Scientist: The target is a bacterial enzyme of the catechol 2,3-dioxygenase-like lactoylglutathione lyase family: MLGNANATPMIAVEELDRARRFYTDVLGAREVGSVGEEVVNLQTGDTRFDIYRSQYAGTNKATALTFSVDDVEAEAAELKGKGIAFEHYDMDGLERQGDVYVAEGMKTAWFKDPDGNILSLIEG

The starting design is a 67-residue minibinder: NNGGGEARARFTIMVDAIIQFIELAIEFKTALYERRIADGESDAAINEVRDSIKRLKALLARYLARQ

What does the site look like?

Colleague: All the structures and outcomes here are computed, and none comes from an assay. The binder's first helix lies across target strands and loops, with its F21 among target L94, A103, M106, K107, T108, W110 and I122. Its second helix meets the target loops around D92 and E104.

Scientist: Binder I18, in the first helix, touches target M91, L94 and W110. Is I18T likely to harm binding?

Colleague: No, it is likely neutral, and the starting design remains the parent. Threonine touches only L94, while binder Y63 gains contact with target D92. The larger side chain seems dispensable here.

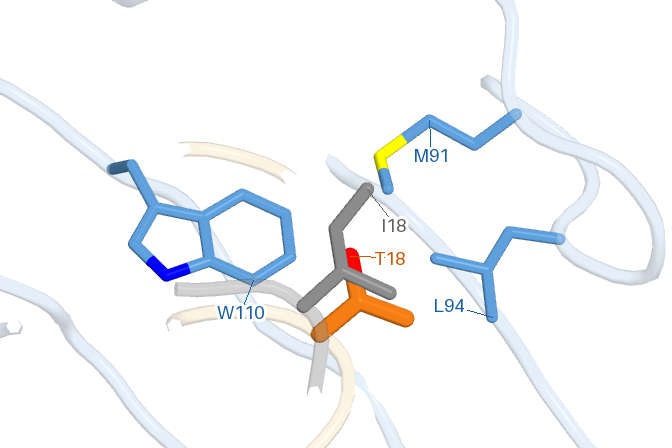
I18T beside target M91, L94 and W110, with the old side chain gray, the new one orange and target residues blue. The close-ups each come from a single predicted structure, whose polar contacts are dashed; the text follows the consensus of the predictions, so the two can differ.

Scientist: On the same helix, I13 rests against target K61 and I118. Should I13T be avoided?

Colleague: Not necessarily; it is predicted to be neutral, so the parent stays. Threonine keeps both contacts, which may be enough, although binder I18 loses target W110.

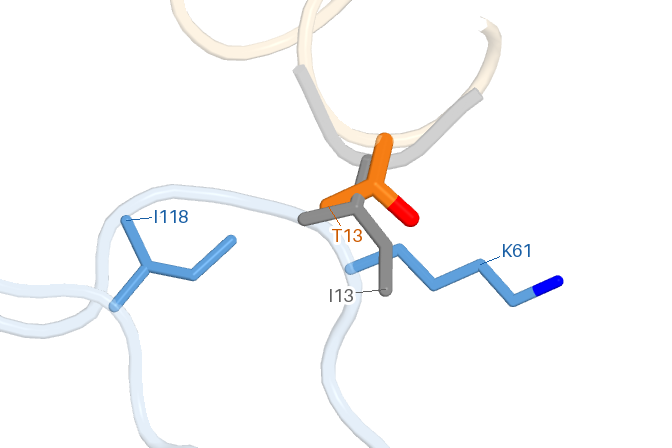
I13T with target K61 and I118.

Scientist: Binder D16 grazes target K61, and R55, in the second helix, forms a salt bridge with target E104. Is D16S/R55D predicted to strengthen or weaken binding?

Colleague: To weaken it. No reliable pose emerges. Aspartate might repel E104, but the two substitutions cannot be judged separately.

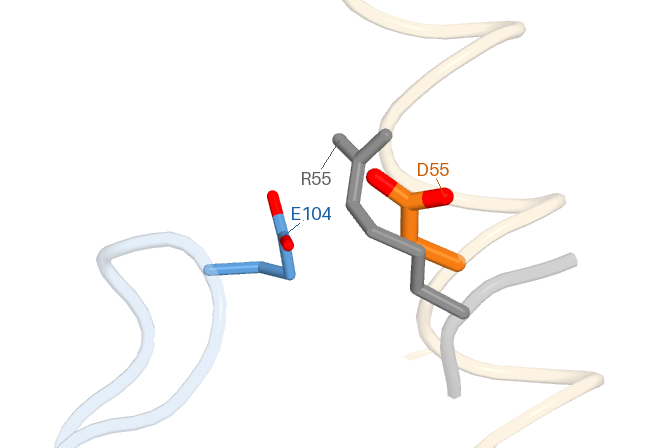
R55D with target E104.

Scientist: Beside that lightly engaged D16, binder A17 touches target W110. Can you determine whether binding rises after D16N/A17I?

Colleague: Yes, predicted binding rises greatly, and this becomes the parent. N16 hydrogen-bonds to the target's K61 backbone and touches A62, while I17 reaches target A62, Y89, M91, W110 and I118. Binder R10 also gains a hydrogen bond, though binder I18 loses W110. Isoleucine plausibly fills hydrophobic space that alanine leaves empty, but the credit belongs to the pair.

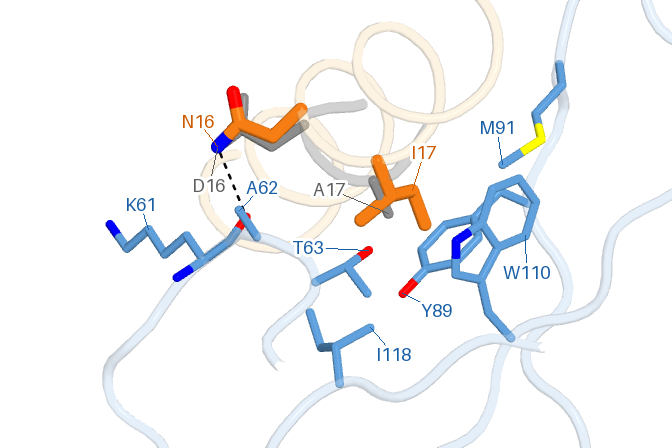
D16N/A17I with target K61, A62, T63, Y89, M91, W110 and I118.

Scientist: Early in the first helix, R10 now pairs with target E87, hydrogen-bonds to the H88 backbone and leans on Y89. Is R10N a stronger binder, a weaker binder, or unchanged?

Colleague: A much weaker binder, by prediction. Asparagine holds no lasting contact, probably because it lacks arginine's reach and charge.

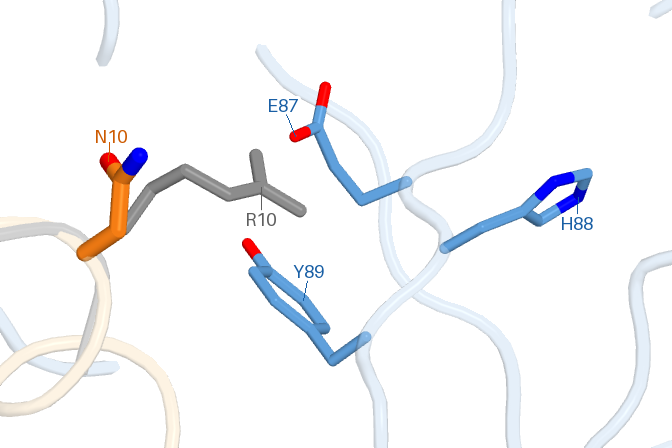
R10N with target E87, H88 and Y89.

Scientist: Binder I13 touches target K61, Y89 and I118, while second-helix Y63 lies against target D92 and bonds to its backbone. Does I13M/Y63Q bind more tightly than the parent?

Colleague: No, far less tightly in the model. M13 loses Y89, and Q63 keeps only the hydrogen bond. Binder R10 also loses all three partners, so the cost may spread beyond the substituted positions.

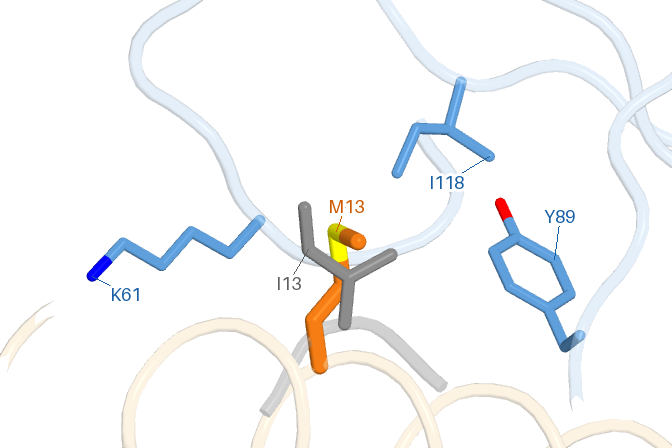
I13M with target K61 and I118.

Scientist: In this parent, I18 touches only target M91. Is I18D likely to be harmful?

Colleague: Yes, likely very harmful. There is no trustworthy pose to inspect, but burying a charge beside hydrophobic side chains is generally costly.

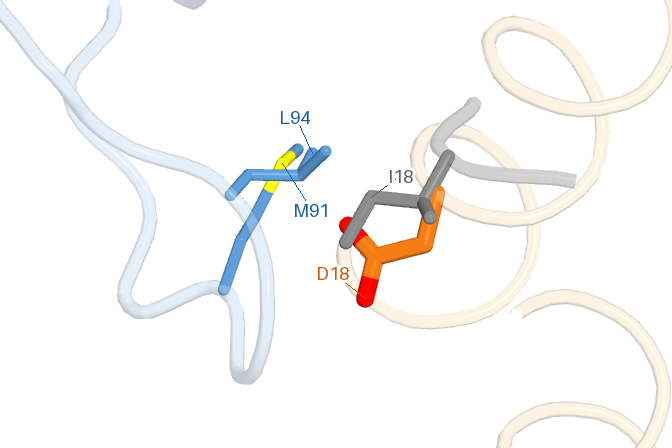
I18D with target M91 and L94.

Scientist: Binder I17 sits in the hollow by target W110, and binder Q20 hydrogen-bonds to the side chain and backbone of target T63. Should I17W/Q20V be avoided?

Colleague: Yes, predicted binding drops sharply. W17 reaches target E87 and the K61 backbone but gives up A62, Y89 and M91, and V20 loses T63. Either excess bulk or the missing hydrogen bonds could be responsible.

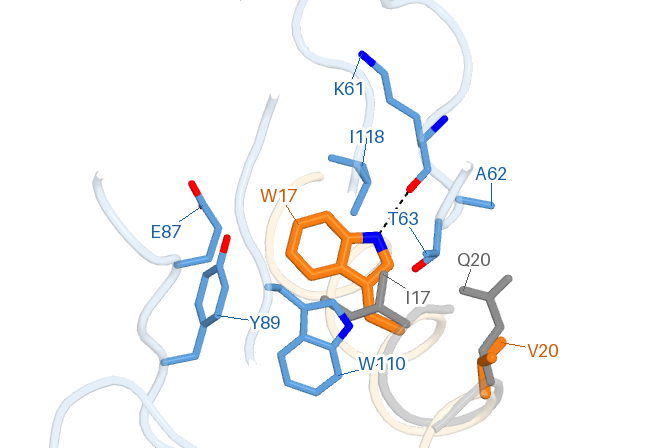
I17W/Q20V with target K61, A62, T63, E87, Y89, W110 and I118.

Scientist: Return to binder I18, against target M91. With N16 and I17 present, is I18T predicted to strengthen or weaken binding?

Colleague: To strengthen it, so T18 joins the parent. It touches target L94 instead of M91, and binder R10 loses its salt bridge. Those contacts don't explain the gain. Since this substitution is neutral in the starting design, perhaps a smaller residue fits better beside the enlarged position 17.

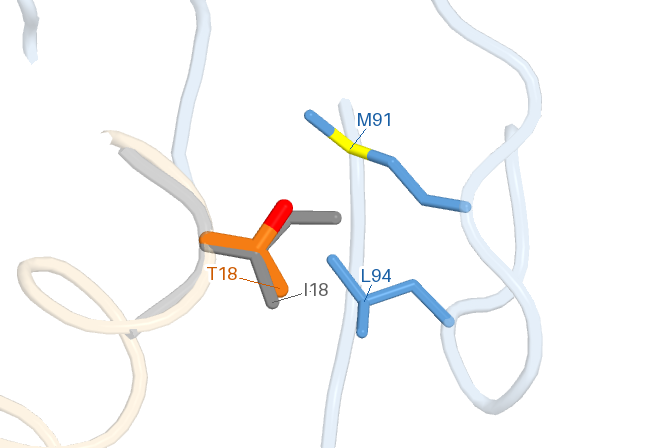
I18T with target M91 and L94.

Scientist: Binder N16 bonds to the backbone of target K61 and touches A62. Does binding rise after N16E?

Colleague: No, it is predicted to fall. Glutamate keeps A62 but loses the hydrogen bond, possibly because it cannot donate one as asparagine's amide can.

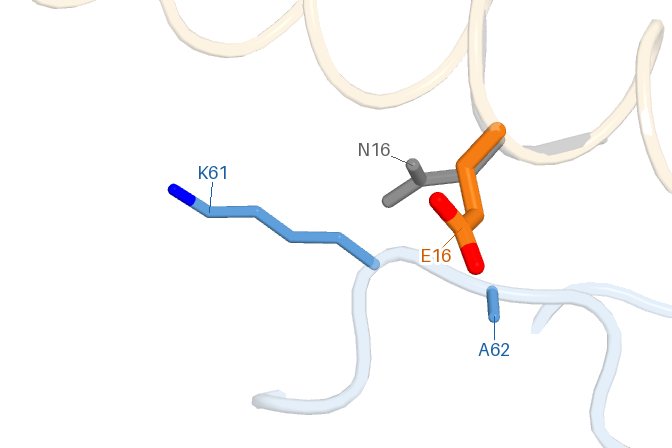
N16E with target K61 and A62.

Scientist: In the binder's second helix, L56 rests on target E104 and L59 on target G93. Where does L56K/L59V belong: stronger, weaker, or no change?

Colleague: Much weaker, as modelled. K56 has no stable partner, and V59 only brushes target D92 and G93. Binder I17 also loses target A62, M91 and I118, suggesting that the whole binder shifts.

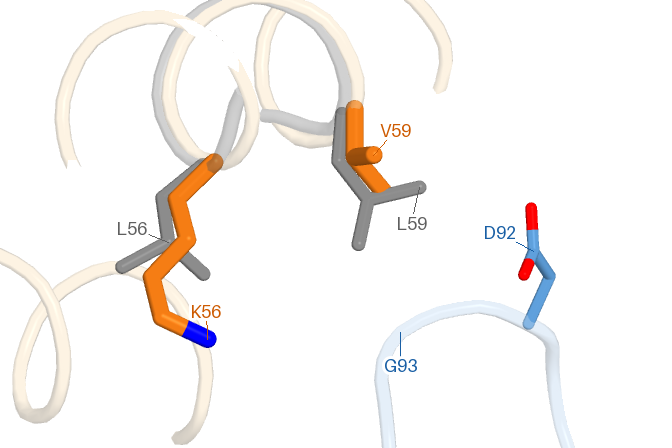
L56K/L59V with target D92 and G93, the old binder overlaid on the new pose.

Scientist: Binder I13 meets target K61, Y89 and I118; farther along that helix, F28 meets target M106 and G124. Does I13E/F28R bind more tightly than the parent?

Colleague: No, it is expected to bind less tightly. Yet E13 adds a hydrogen bond to Y89 and a salt bridge to target K112, and R28 trades G124 for a bond to target S68. Stripping water from these charges may cost more than the bonds repay. Binder R10 also ends up near the like-charged K112.

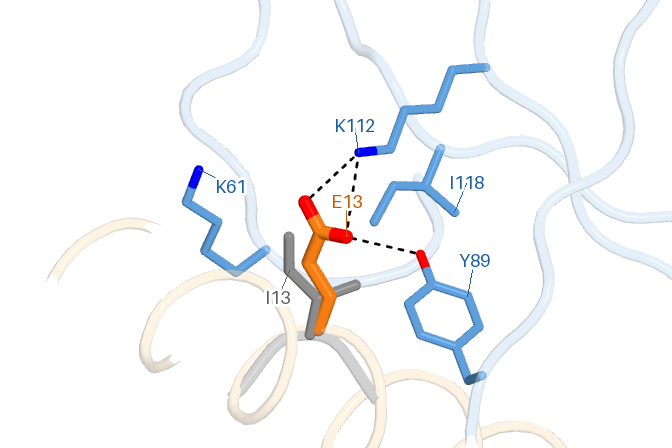
I13E with target K61, Y89, K112 and I118.

Scientist: Binder R62, in the second helix, only skims target D92 and G93. Is R62L likely to hurt binding?

Colleague: No, it is likely neutral, and the parent stands. Leucine makes no persistent contact, but there seems little to lose here.

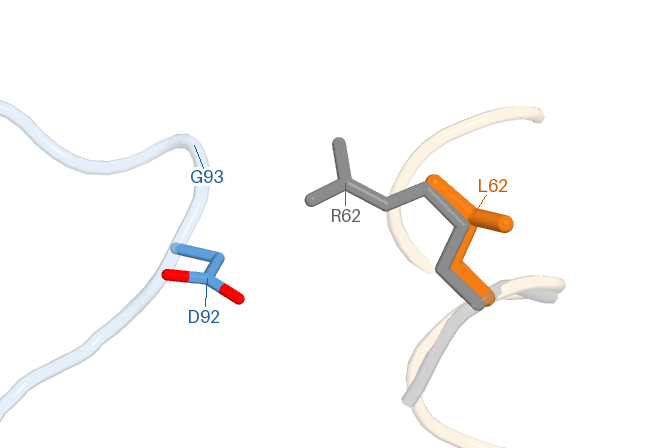
R62L with target D92 and G93.

Scientist: Binder I17 contacts target A62, Y89, M91, W110 and I118. Should I17Q be avoided?

Colleague: Yes, computed binding drops steeply. Glutamine hydrogen-bonds to target T63, W110 and the K61 backbone but loses A62 and M91, while binder R10 and N16 lose their bonds to the target backbone. This hollow apparently values hydrophobic fit over added polar contacts.

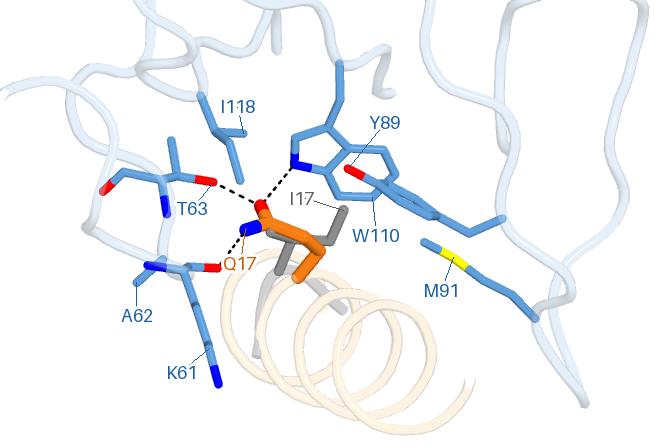
I17Q with target K61, A62, T63, Y89, M91, W110 and I118.

Scientist: Binder R55 lies against target E104 in a salt bridge. Is R55K predicted to strengthen or weaken binding?

Colleague: Neither; predicted binding stays about the same, and the parent keeps arginine. Lysine touches E104 without the bridge, and binder S52 adds packing there, so the bridge itself seems inessential.

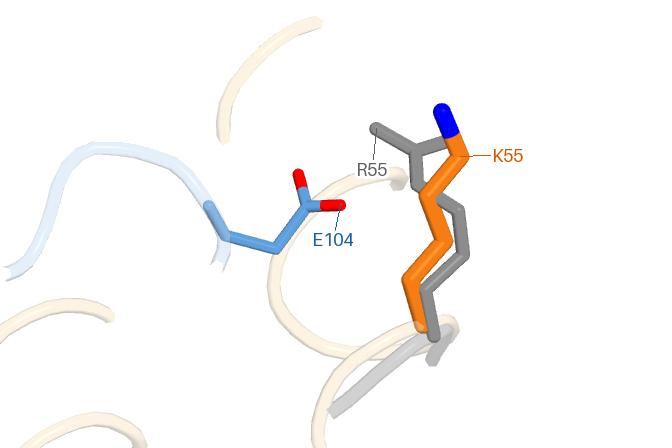
R55K with target E104.

Scientist: Binder F21 occupies the broad patch around target W110 and M106, and binder I13 touches target K61, Y89 and I118. Determine whether binding rises after I13E/F21L.

Colleague: No, it falls a long way in the prediction. L21 retains only target T108 and W110. E13 again bonds to target Y89 and K112 but sits near the negative E87. Losing the ring's broad coverage is a plausible cause, though neither substitution appears alone.

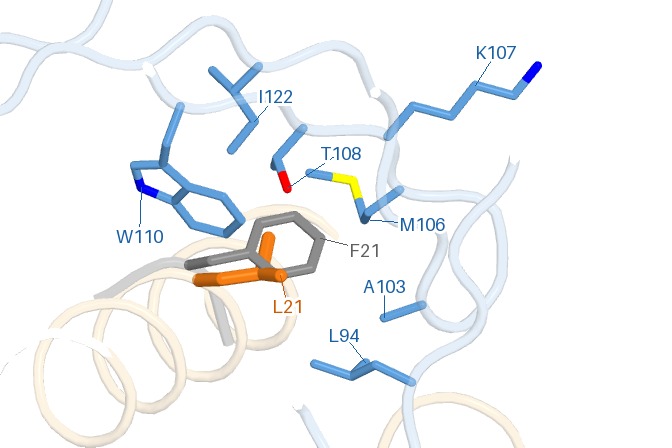
F21L with target L94, A103, M106, K107, T108, W110 and I122.

Scientist: Take L56K alone, replacing the binder leucine against target E104. Stronger binder, weaker binder, or no change?

Colleague: A far weaker binder is predicted. Lysine fails to hold E104 despite their opposite charges, and binder I17 again loses target A62, M91 and I118. The damage needs no help from L59V, and leucine's packing may help seat both helices.

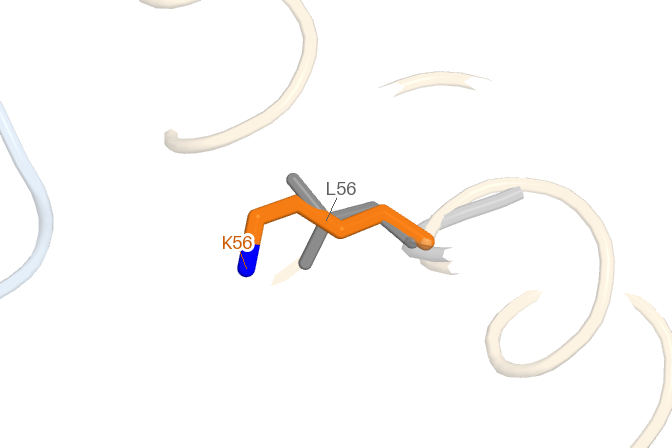
L56K, with the old binder overlaid on the new pose.

Scientist: Neither I22, in the binder's first helix, nor E41, in its loop, has a regular target contact. Does I22L/E41D bind more tightly than the parent?

Colleague: No, about as tightly in the model, so neither is kept. L22 grazes target A103, which binder L56 now also touches, and D41 stays unengaged. Both positions look peripheral.

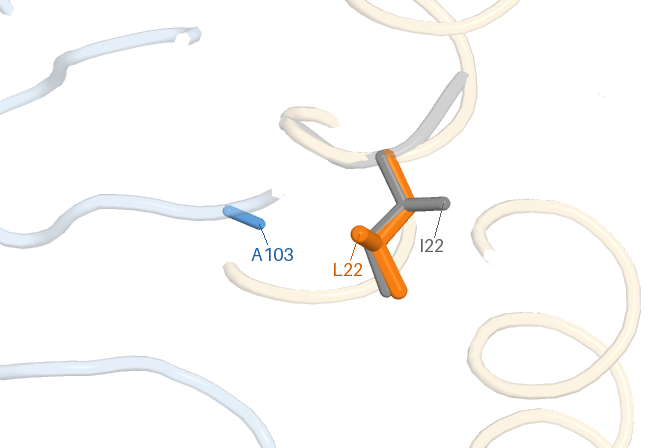
I22L with target A103.

Scientist: Binder L24, in the first helix, touches I122 on a target strand. Is L24M likely to be harmful?

Colleague: No, likely neutral, and the parent is unchanged. Methionine keeps I122 and adds target T66, so either hydrophobic side chain seems to serve.

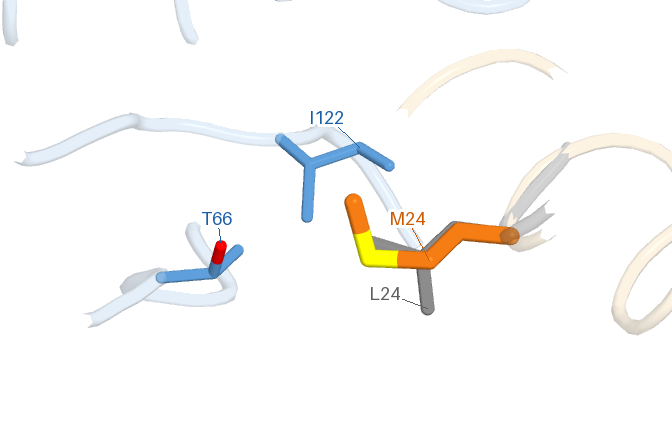
L24M with target T66 and I122.

Scientist: Which design ranks best overall?

Colleague: The one carrying D16N/A17I/I18T, predicted to bind far better than the start, with a confidently modelled interface: NNGGGEARARFTIMVNITIQFIELAIEFKTALYERRIADGESDAAINEVRDSIKRLKALLARYLARQ

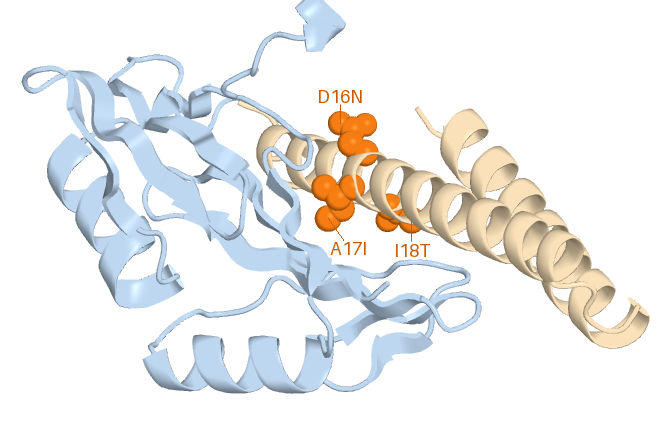
The whole final complex, with the target pale blue, the binder pale orange and the D16N/A17I/I18T side chains as orange spheres.

Scientist: So what does this target want from a binder?

Colleague: The predictions favor a hydrophobic center on the first helix, with isoleucine at 17 and phenylalanine at 21 around target W110, and a small, uncharged threonine at 18 once N16 and I17 are present. Around it they favor polar side chains that reach the target backbone: R10 to target H88, N16 to target K61 and Q20 to target T63. On the second helix, they favor leucine at 56 against target E104. The case for binder Q20 and F21 rests on contacts and paired substitutions, so it is less certain.

The binder tolerates L24M, R55K, R62L and I22L/E41D without predicted gain. The predictions argue against asparagine at 10, glutamine at 17, negative charge at 18, glutamate at 16 and lysine at 56, and both designs containing I13E fare worse. Extra hydrogen bonds are not expected to help when they come at the expense of the central packing.